Side-chain substitutions in a minibinder against a long-chain-fatty-acid-CoA ligase

A phenylalanine on a strand stands out at this site, which also takes in lysine-bearing loops and helical surface. The target is long-chain-fatty-acid-CoA ligase from an Ectothiorhodospiraceae bacterium, possibly a single domain of it.

Target sequence: MTADGYTKIVDRKKDMILVSGFNVYPNEIEEVIASHPGVLECAVIGVDDAKSGEAVKAFIVRKDQNLAAEDVIKFCGTQLTAYKVPKQIEFRTGLPKTNVGKILRRELRDEKKAAAA

The starting design is a 79-residue minibinder that faces the site with two helices and the loop between them.

Starting sequence: NNDEKEEAAYELVYHVKRFLENEPDDPYFEIMIEIFIDQIEDFLEELDDDPDEDDKYLTYLLEEALRELQEALKKIKSQ

In silico complex, binder last:
């Protein structure tokens, strides 16, 4: 069980997203998205982007099936500086996890690299 | 803290300009413009509430970015 005060404060440097030279940390964005009442769970990664180096991508499992990407973006805009707001959003029915239920960002990154190749 | 405020303002203005230059085909372009406008207006209101002579240049940069965003929004809505 992750304690919000312990583990969410620190994100790893290797998970950091570099958007136009600015550091963006997935955990900060995941916490905002997960606070939306229509979101069951989410994961955030960086994906390669020709113009900004990396872009923020969110994978979201919905509680509310009517939740649209625009709703998430607007919600994030109320709580995050605009450049940290994810503009790539993929809705899914589930996220890859370890045997103990920890979300595997590496598998999501590998998935996107394979698709882009 | 004036240094943190100044840095935040420069970051916001920088990303407005990068966004307008590089992202006109972004499917969320209009929504992102509205988010930027809201955040700049909040920043300008905060500066007006606590005036400081050193903020004149920041205000100028923020107002210039705001005008660019408003112009972009007008173009979208007129199409």
């Amino acid at each position: 069980m992750t304690a919000d005060g312990y583990t969410k404060i620190v994100d790893r440097k290797k998970d950091m997203i570099l958007v136009s030279g600015f550091n963006v940390y997935p955990n900060e964005i995941e916490e905002v998205i997960a606070s939306h009442p229509g979101v069951l769970e989410c994961a955030v990664i960086g994906v390669d982007d020709a113009k900004s180096g990396e872009a923020v991508k969110a994978f979201i499992v919905r509680k509310d099936q009517n939740l649209a990407a625009e709703d998430v973006i607007k919600f994030c805009g109320t709580q995050l500086t605009a450049y940290k707001v994810p503009k790539q959003i993929e809705f899914r029915t589930g996220l890859p996890k370890t045997n103990v239920g920890k979300i595997l960002r590496r598998e999501l990154r590998d998935e996107k690299k394979a698709a882009a190749a | 803290n004036n240094d943190e405020k100044e840095e935040a303002a420069y970051e916001l203005v920088y990303h407005v300009k990068r966004f307008l230059e590089n992202e006109p085909d972004d499917p969320y372009f209009e929504i992102m413009i509205e988010i930027f406008i809201d955040q700049i207006e909040d920043f300008l209101e905060e500066l007006d509430d606590d005036p400081d002579e050193d903020d004149k240049y920041l205000t100028y940069l923020l107002e210039e970015a705001l005008r660019e965003l408003q112009e972009a929004l007008k173009k979208i809505k007129s199409q």

Every structure and binding verdict here comes from computation, not experiment. Each candidate makes one substitution in the current lead, initially the starting design, and is compared with it.

1. Q: What does Y to E at position 14, in the binder's first helix, do? A: It is predicted to destabilize the complex. Y14 lies against target F22, whereas glutamate finds no lasting partner. Binder E23 and D26 gain salt bridges to target K87, but other contacts lapse. A short, charged side chain is probably a poor cover for an aromatic ring.

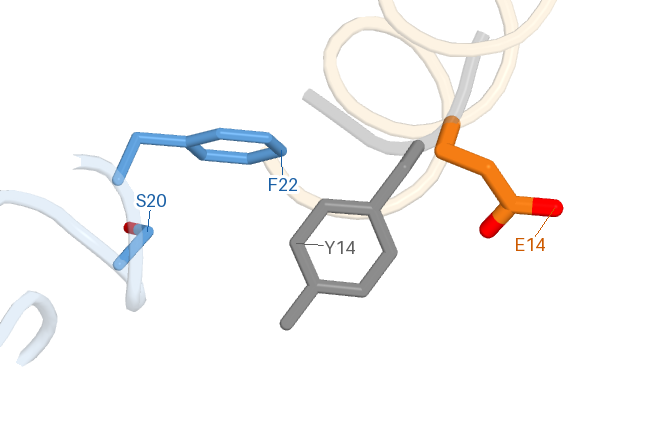
Y to E at position 14 near target S20 and F22, with the old side chain gray, the new one orange and target residues blue. These views use one predicted model apiece and draw its polar contacts as dashes; the text goes by what most predictions agree on, which may be fewer bonds.

2. Q: How does Y to R at position 14 fare? A: The calculation is essentially indifferent, and the lead stays. Arginine keeps the contact with target F22, while elsewhere binder R18 shifts its backbone hydrogen bond from target K51 to S20. A long side chain with a flat tip can plausibly stand in for a ring.

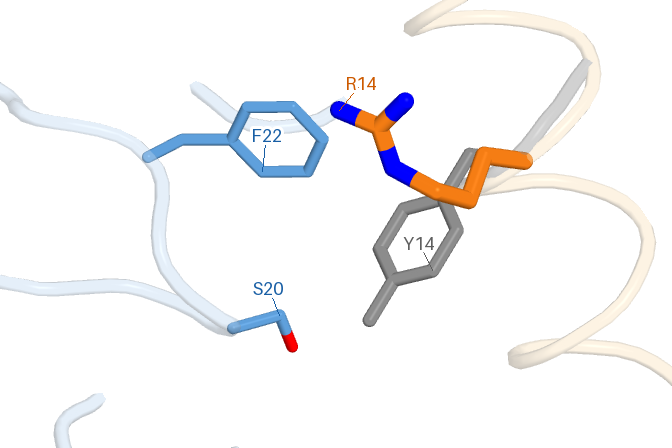
Y to R at position 14, with target S20 and F22.

3. Q: What about Y to F at position 14? A: Predicted stability is about the same, so Y14 remains. Phenylalanine meets target F22 as tyrosine does. The hydroxyl appears dispensable, and covering F22 seems to be what counts.

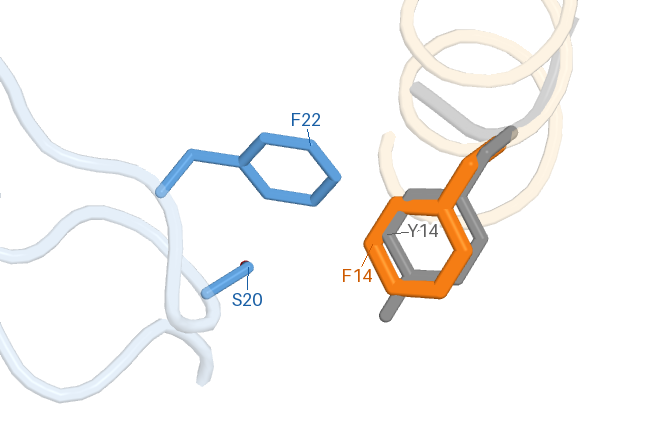
Y to F at position 14, beside target S20 and F22.

4. Q: What follows from E to K at position 11, in the first helix? A: It is neither favored nor disfavored by the calculation, and is not kept. Lysine retains glutamate's contact with target F22 and also reaches Y83. Tolerance of either charge suggests that the hydrocarbon stem does the work.

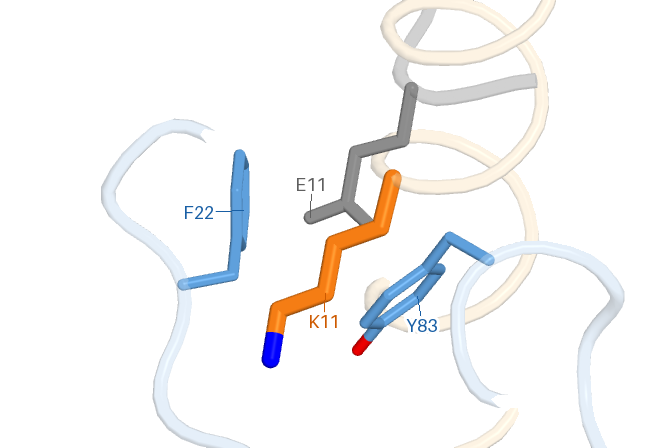
E to K at position 11, with target F22 and Y83.

5. Q: How does Q to E at position 39, in the second helix, compare? A: The calculation disfavors it. Q39 hydrogen bonds to the backbone of target G77, L80 and A82. Glutamate still touches target T81 but keeps only the bond to A82. The likely reason is that glutamine's amide can donate hydrogen bonds to backbone carbonyls, which a carboxylate cannot.

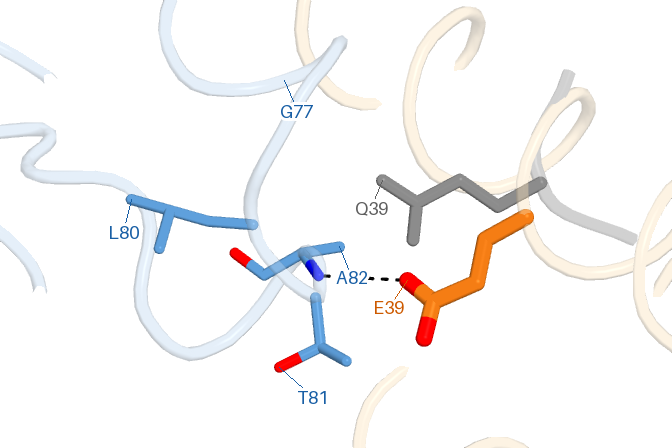
Q to E at position 39, with target G77, L80, T81 and A82.

6. Q: What happens with N to D at position 22, in the first helix? A: The prediction hardly moves, and the lead is unchanged. Both residues rest against target K51 and hydrogen bond to it through their own backbone. That bond does not need a particular side chain, and the new charge forms no salt bridge.

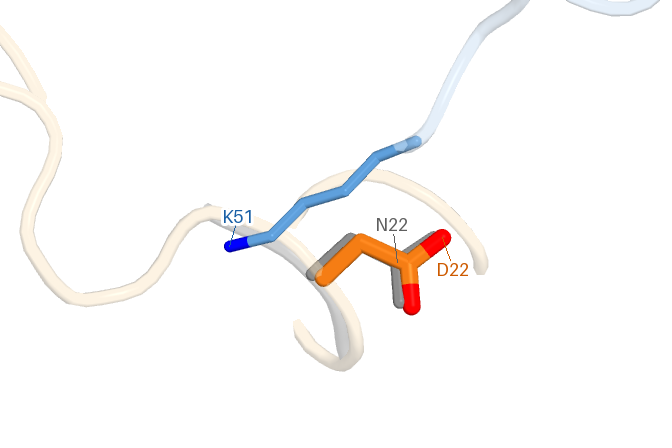
N to D at position 22, next to target K51.

7. Q: What is the effect of R to N at position 18, in the first helix? A: A less stable complex is predicted. R18 hydrogen bonds to the backbone of target K51, while asparagine only grazes target S20. Binder N22 also stops resting against K51. Asparagine is probably too short to reach across these target loops.

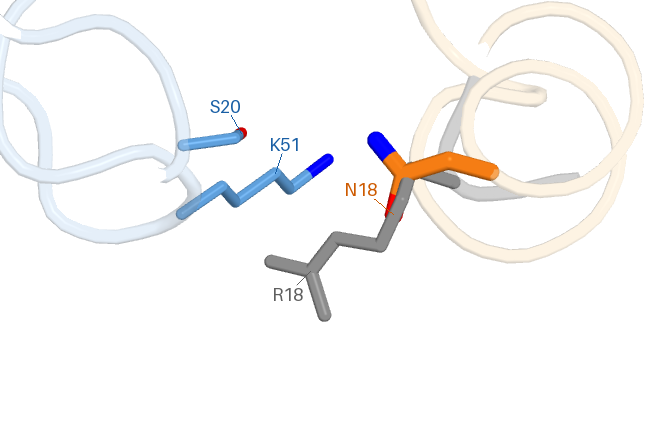
R to N at position 18, with target S20 and K51.

8. Q: How is I to F at position 31, in the second helix, judged? A: It is strongly disfavored by the calculation. I31 nestles against E70 and K74 on a target helix. With phenylalanine, the binder cannot be placed reliably, so its new contacts are unknown. The ring may be too bulky for this close approach between helices.

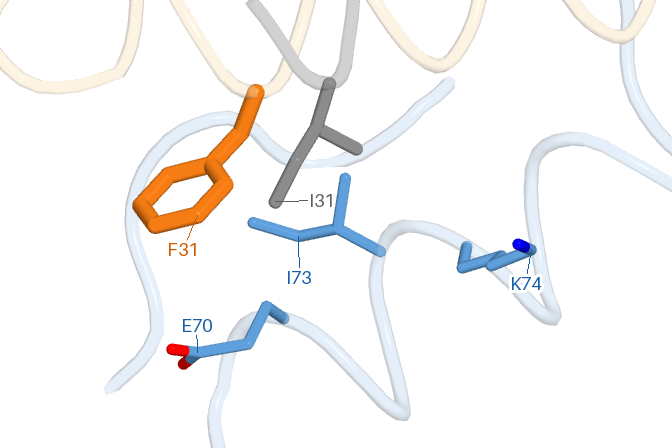
I to F at position 31, with target E70, I73 and K74.

9. Q: What does I to R at position 35, in the second helix, bring? A: It is predicted to destabilize the complex greatly. I35 fits against target I73, G77 and A82, and the arginine variant yields no trustworthy binding arrangement. A long, charged side chain presumably suits this small nonpolar patch badly.

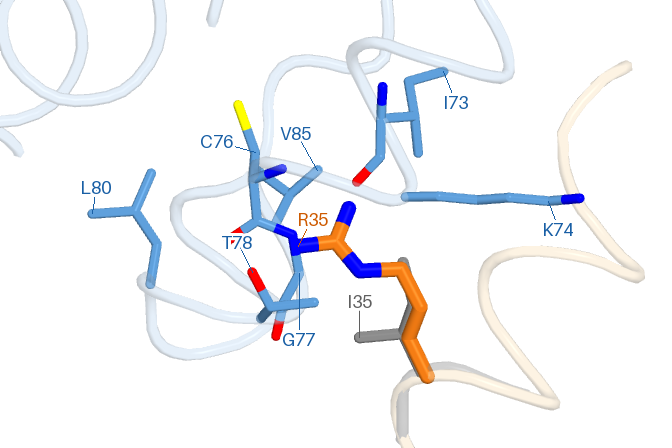
I to R at position 35, overlaid on the earlier design's pose, with target residues including I73, K74, G77 and L80.

10. Q: What comes of Q to L at position 39? A: The calculation disfavors it heavily. No dependable model of the complex emerges. Leucine is similar in size to glutamine but cannot hydrogen bond to the backbone of target G77, L80 or A82, which supports the inference that these bonds anchor the second helix.

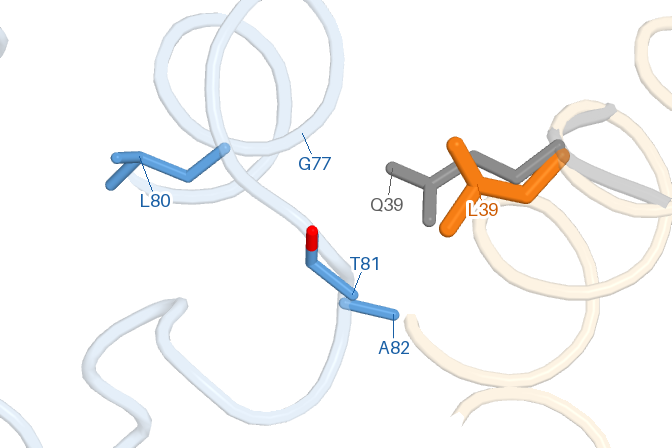
Q to L at position 39, overlaid on the earlier design's pose, with target G77, L80, T81 and A82.

11. Q: How does I to V at position 35 fare? A: It is predicted to destabilize the complex, though less than arginine. The binder's placement is again uncertain. Valine is one carbon smaller and may fail to fill the space over target I73, G77 and A82, so fit seems to matter as well as nonpolar character.

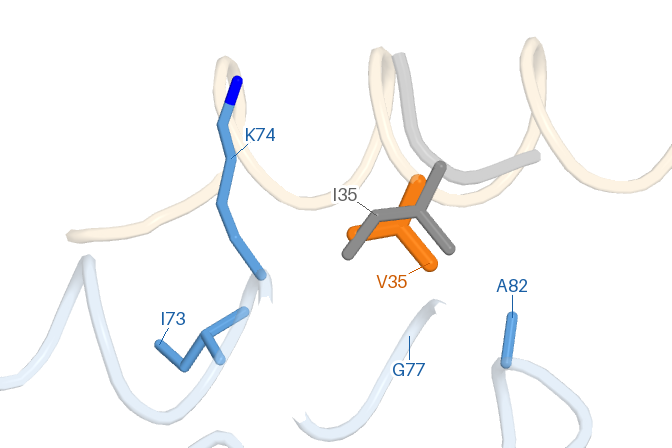
I to V at position 35, with target I73, K74, G77 and A82.

12. Q: What about R to F at position 18? A: This is favored by the calculation and becomes the current lead. Arginine's hydrogen bond to the backbone of target K51 gives way to a ring lying across target S20, K51 and S52. Binder H15 gains a hydrogen bond to S20, and binder E23 a salt bridge to target K87. Broad coverage of the loops, which asparagine cannot offer, probably outweighs the lost bond.

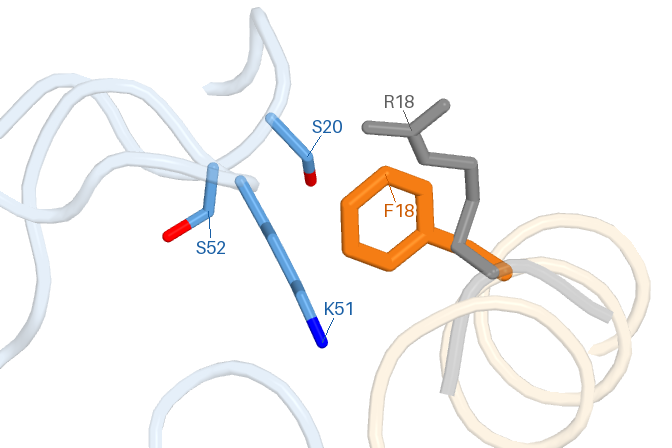
R to F at position 18, with target S20, K51 and S52.

13. Q: What does F to L at position 36, in the second helix, do? A: The calculation disfavors it. Leucine touches target A82 just as phenylalanine does, but binder I35 loses A82, and binder H15 loses target S20 and F22. The branched side chain may unsettle its neighbors.

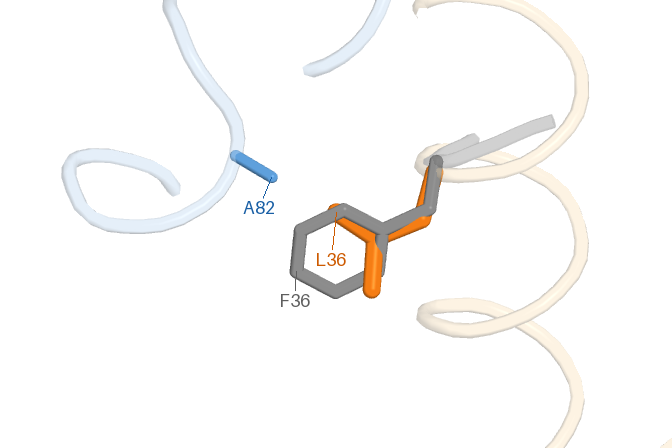
F to L at position 36, beside target A82.

14. Q: And F to W at position 36? A: Destabilization of the complex is predicted. Tryptophan keeps target A82 and adds Y83, yet the hydrogen bond from binder H15 to target S20 disappears. The larger ring may crowd the area, so touching more of the target need not help.

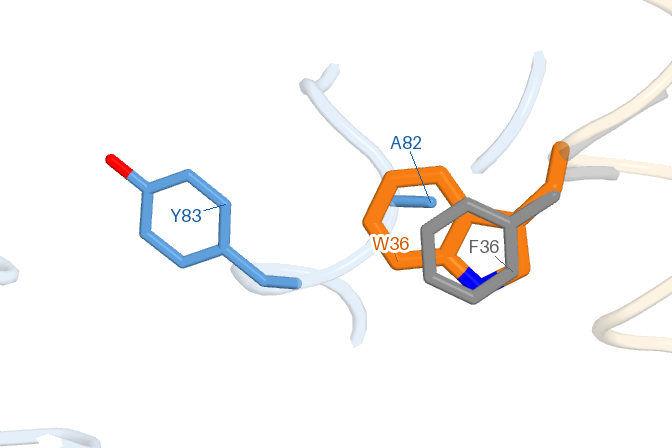
F to W at position 36, with target A82 and Y83.

15. Q: How does H to Y at position 15, in the first helix, compare? A: It is predicted to stabilize the complex and joins F18 in the current lead. Histidine bonds to target S20 and touches F22 and Y83. Tyrosine instead lies against target A82 and Y83 and hydrogen bonds to K87, which also gains a salt bridge from binder D26. Its longer reach plausibly compensates for binder M32 and I35 losing A82, and binder Q39 losing target T81.

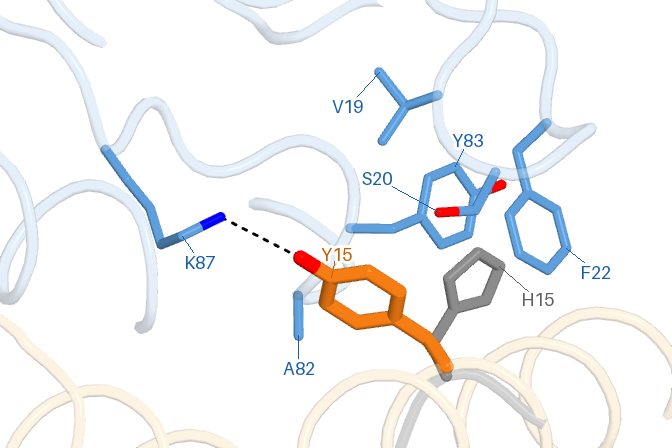
H to Y at position 15, with target residues including S20, F22, A82, Y83 and K87.

16. Q: What is the result of F to M at position 36? A: The calculation favors it, and it is carried forward. Methionine keeps the contact with target A82. Binder M32 regains A82, while binder L12 and Q39 now touch target T81. A flexible, unbranched chain may let its neighbors settle better than a ring or branch does, although leucine and tryptophan were tried before Y15 was present.

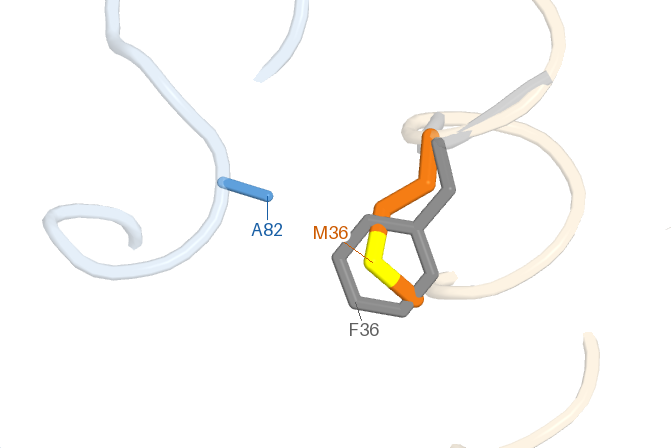
F to M at position 36, next to target A82.

17. Q: How is Q to T at position 39 judged? A: It is disfavored by the calculation, so Q39 stays. Glutamine's bonds to the backbone of target G77, L80 and A82 vanish, threonine makes no persistent contact, and binder L12 loses target T81. Though polar, threonine is probably too short.

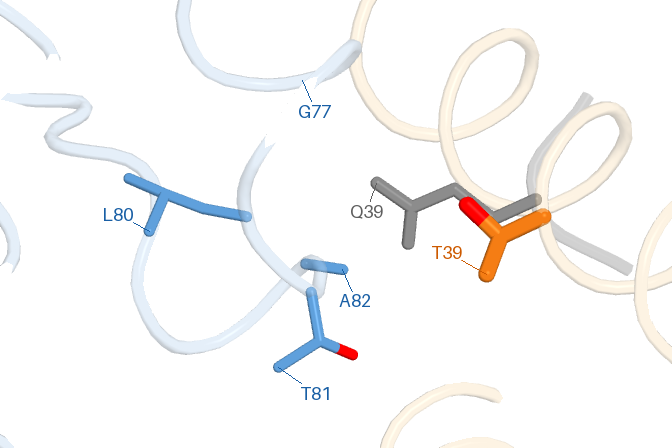
Q to T at position 39, with target G77, L80, T81 and A82.

The best design overall is candidate 16, combining R to F at position 18, H to Y at position 15 and F to M at position 36. It is predicted to form a far more stable complex than the starting design, with a confidently modelled interface.

Final sequence: NNDEKEEAAYELVYYVKFFLENEPDDPYFEIMIEIMIDQIEDFLEELDDDPDEDDKYLTYLLEEALRELQEALKKIKSQ

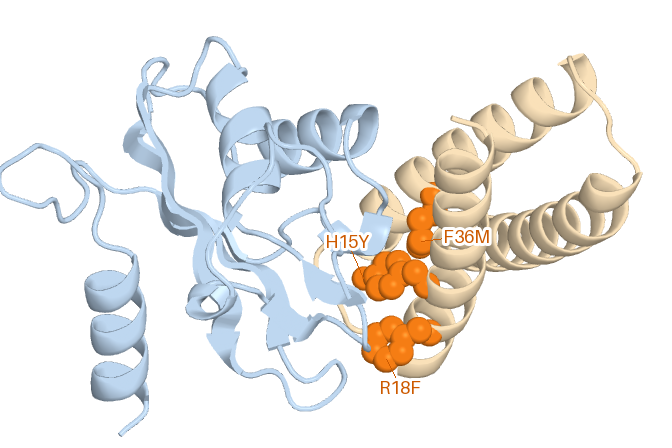
The whole final complex, with the target pale blue, the binder pale orange and side chains that differ from the start as orange spheres.

On the binder's second helix, the predictions favor glutamine at 39 to bond with the backbone of target G77, L80 and A82, isoleucine at 31 and 35 to fit the target helix, and flexible methionine at 36 over target A82. On the first helix, they favor phenylalanine at 18 across target S20, K51 and S52, and tyrosine at 15 against target A82 and Y83. The bond from Y15 to target K87 is absent from the final model, so the ring's contacts look more dependable. Position 14 needs a ring or arginine to cover target F22, while 11 and 22 tolerate the charge changes tried.

The predictions argue against glutamate at 14, a short polar residue at 18, a ring at 31, a charged or smaller side chain at 35, leucine or tryptophan at 36, and losing the amide or its reach at 39.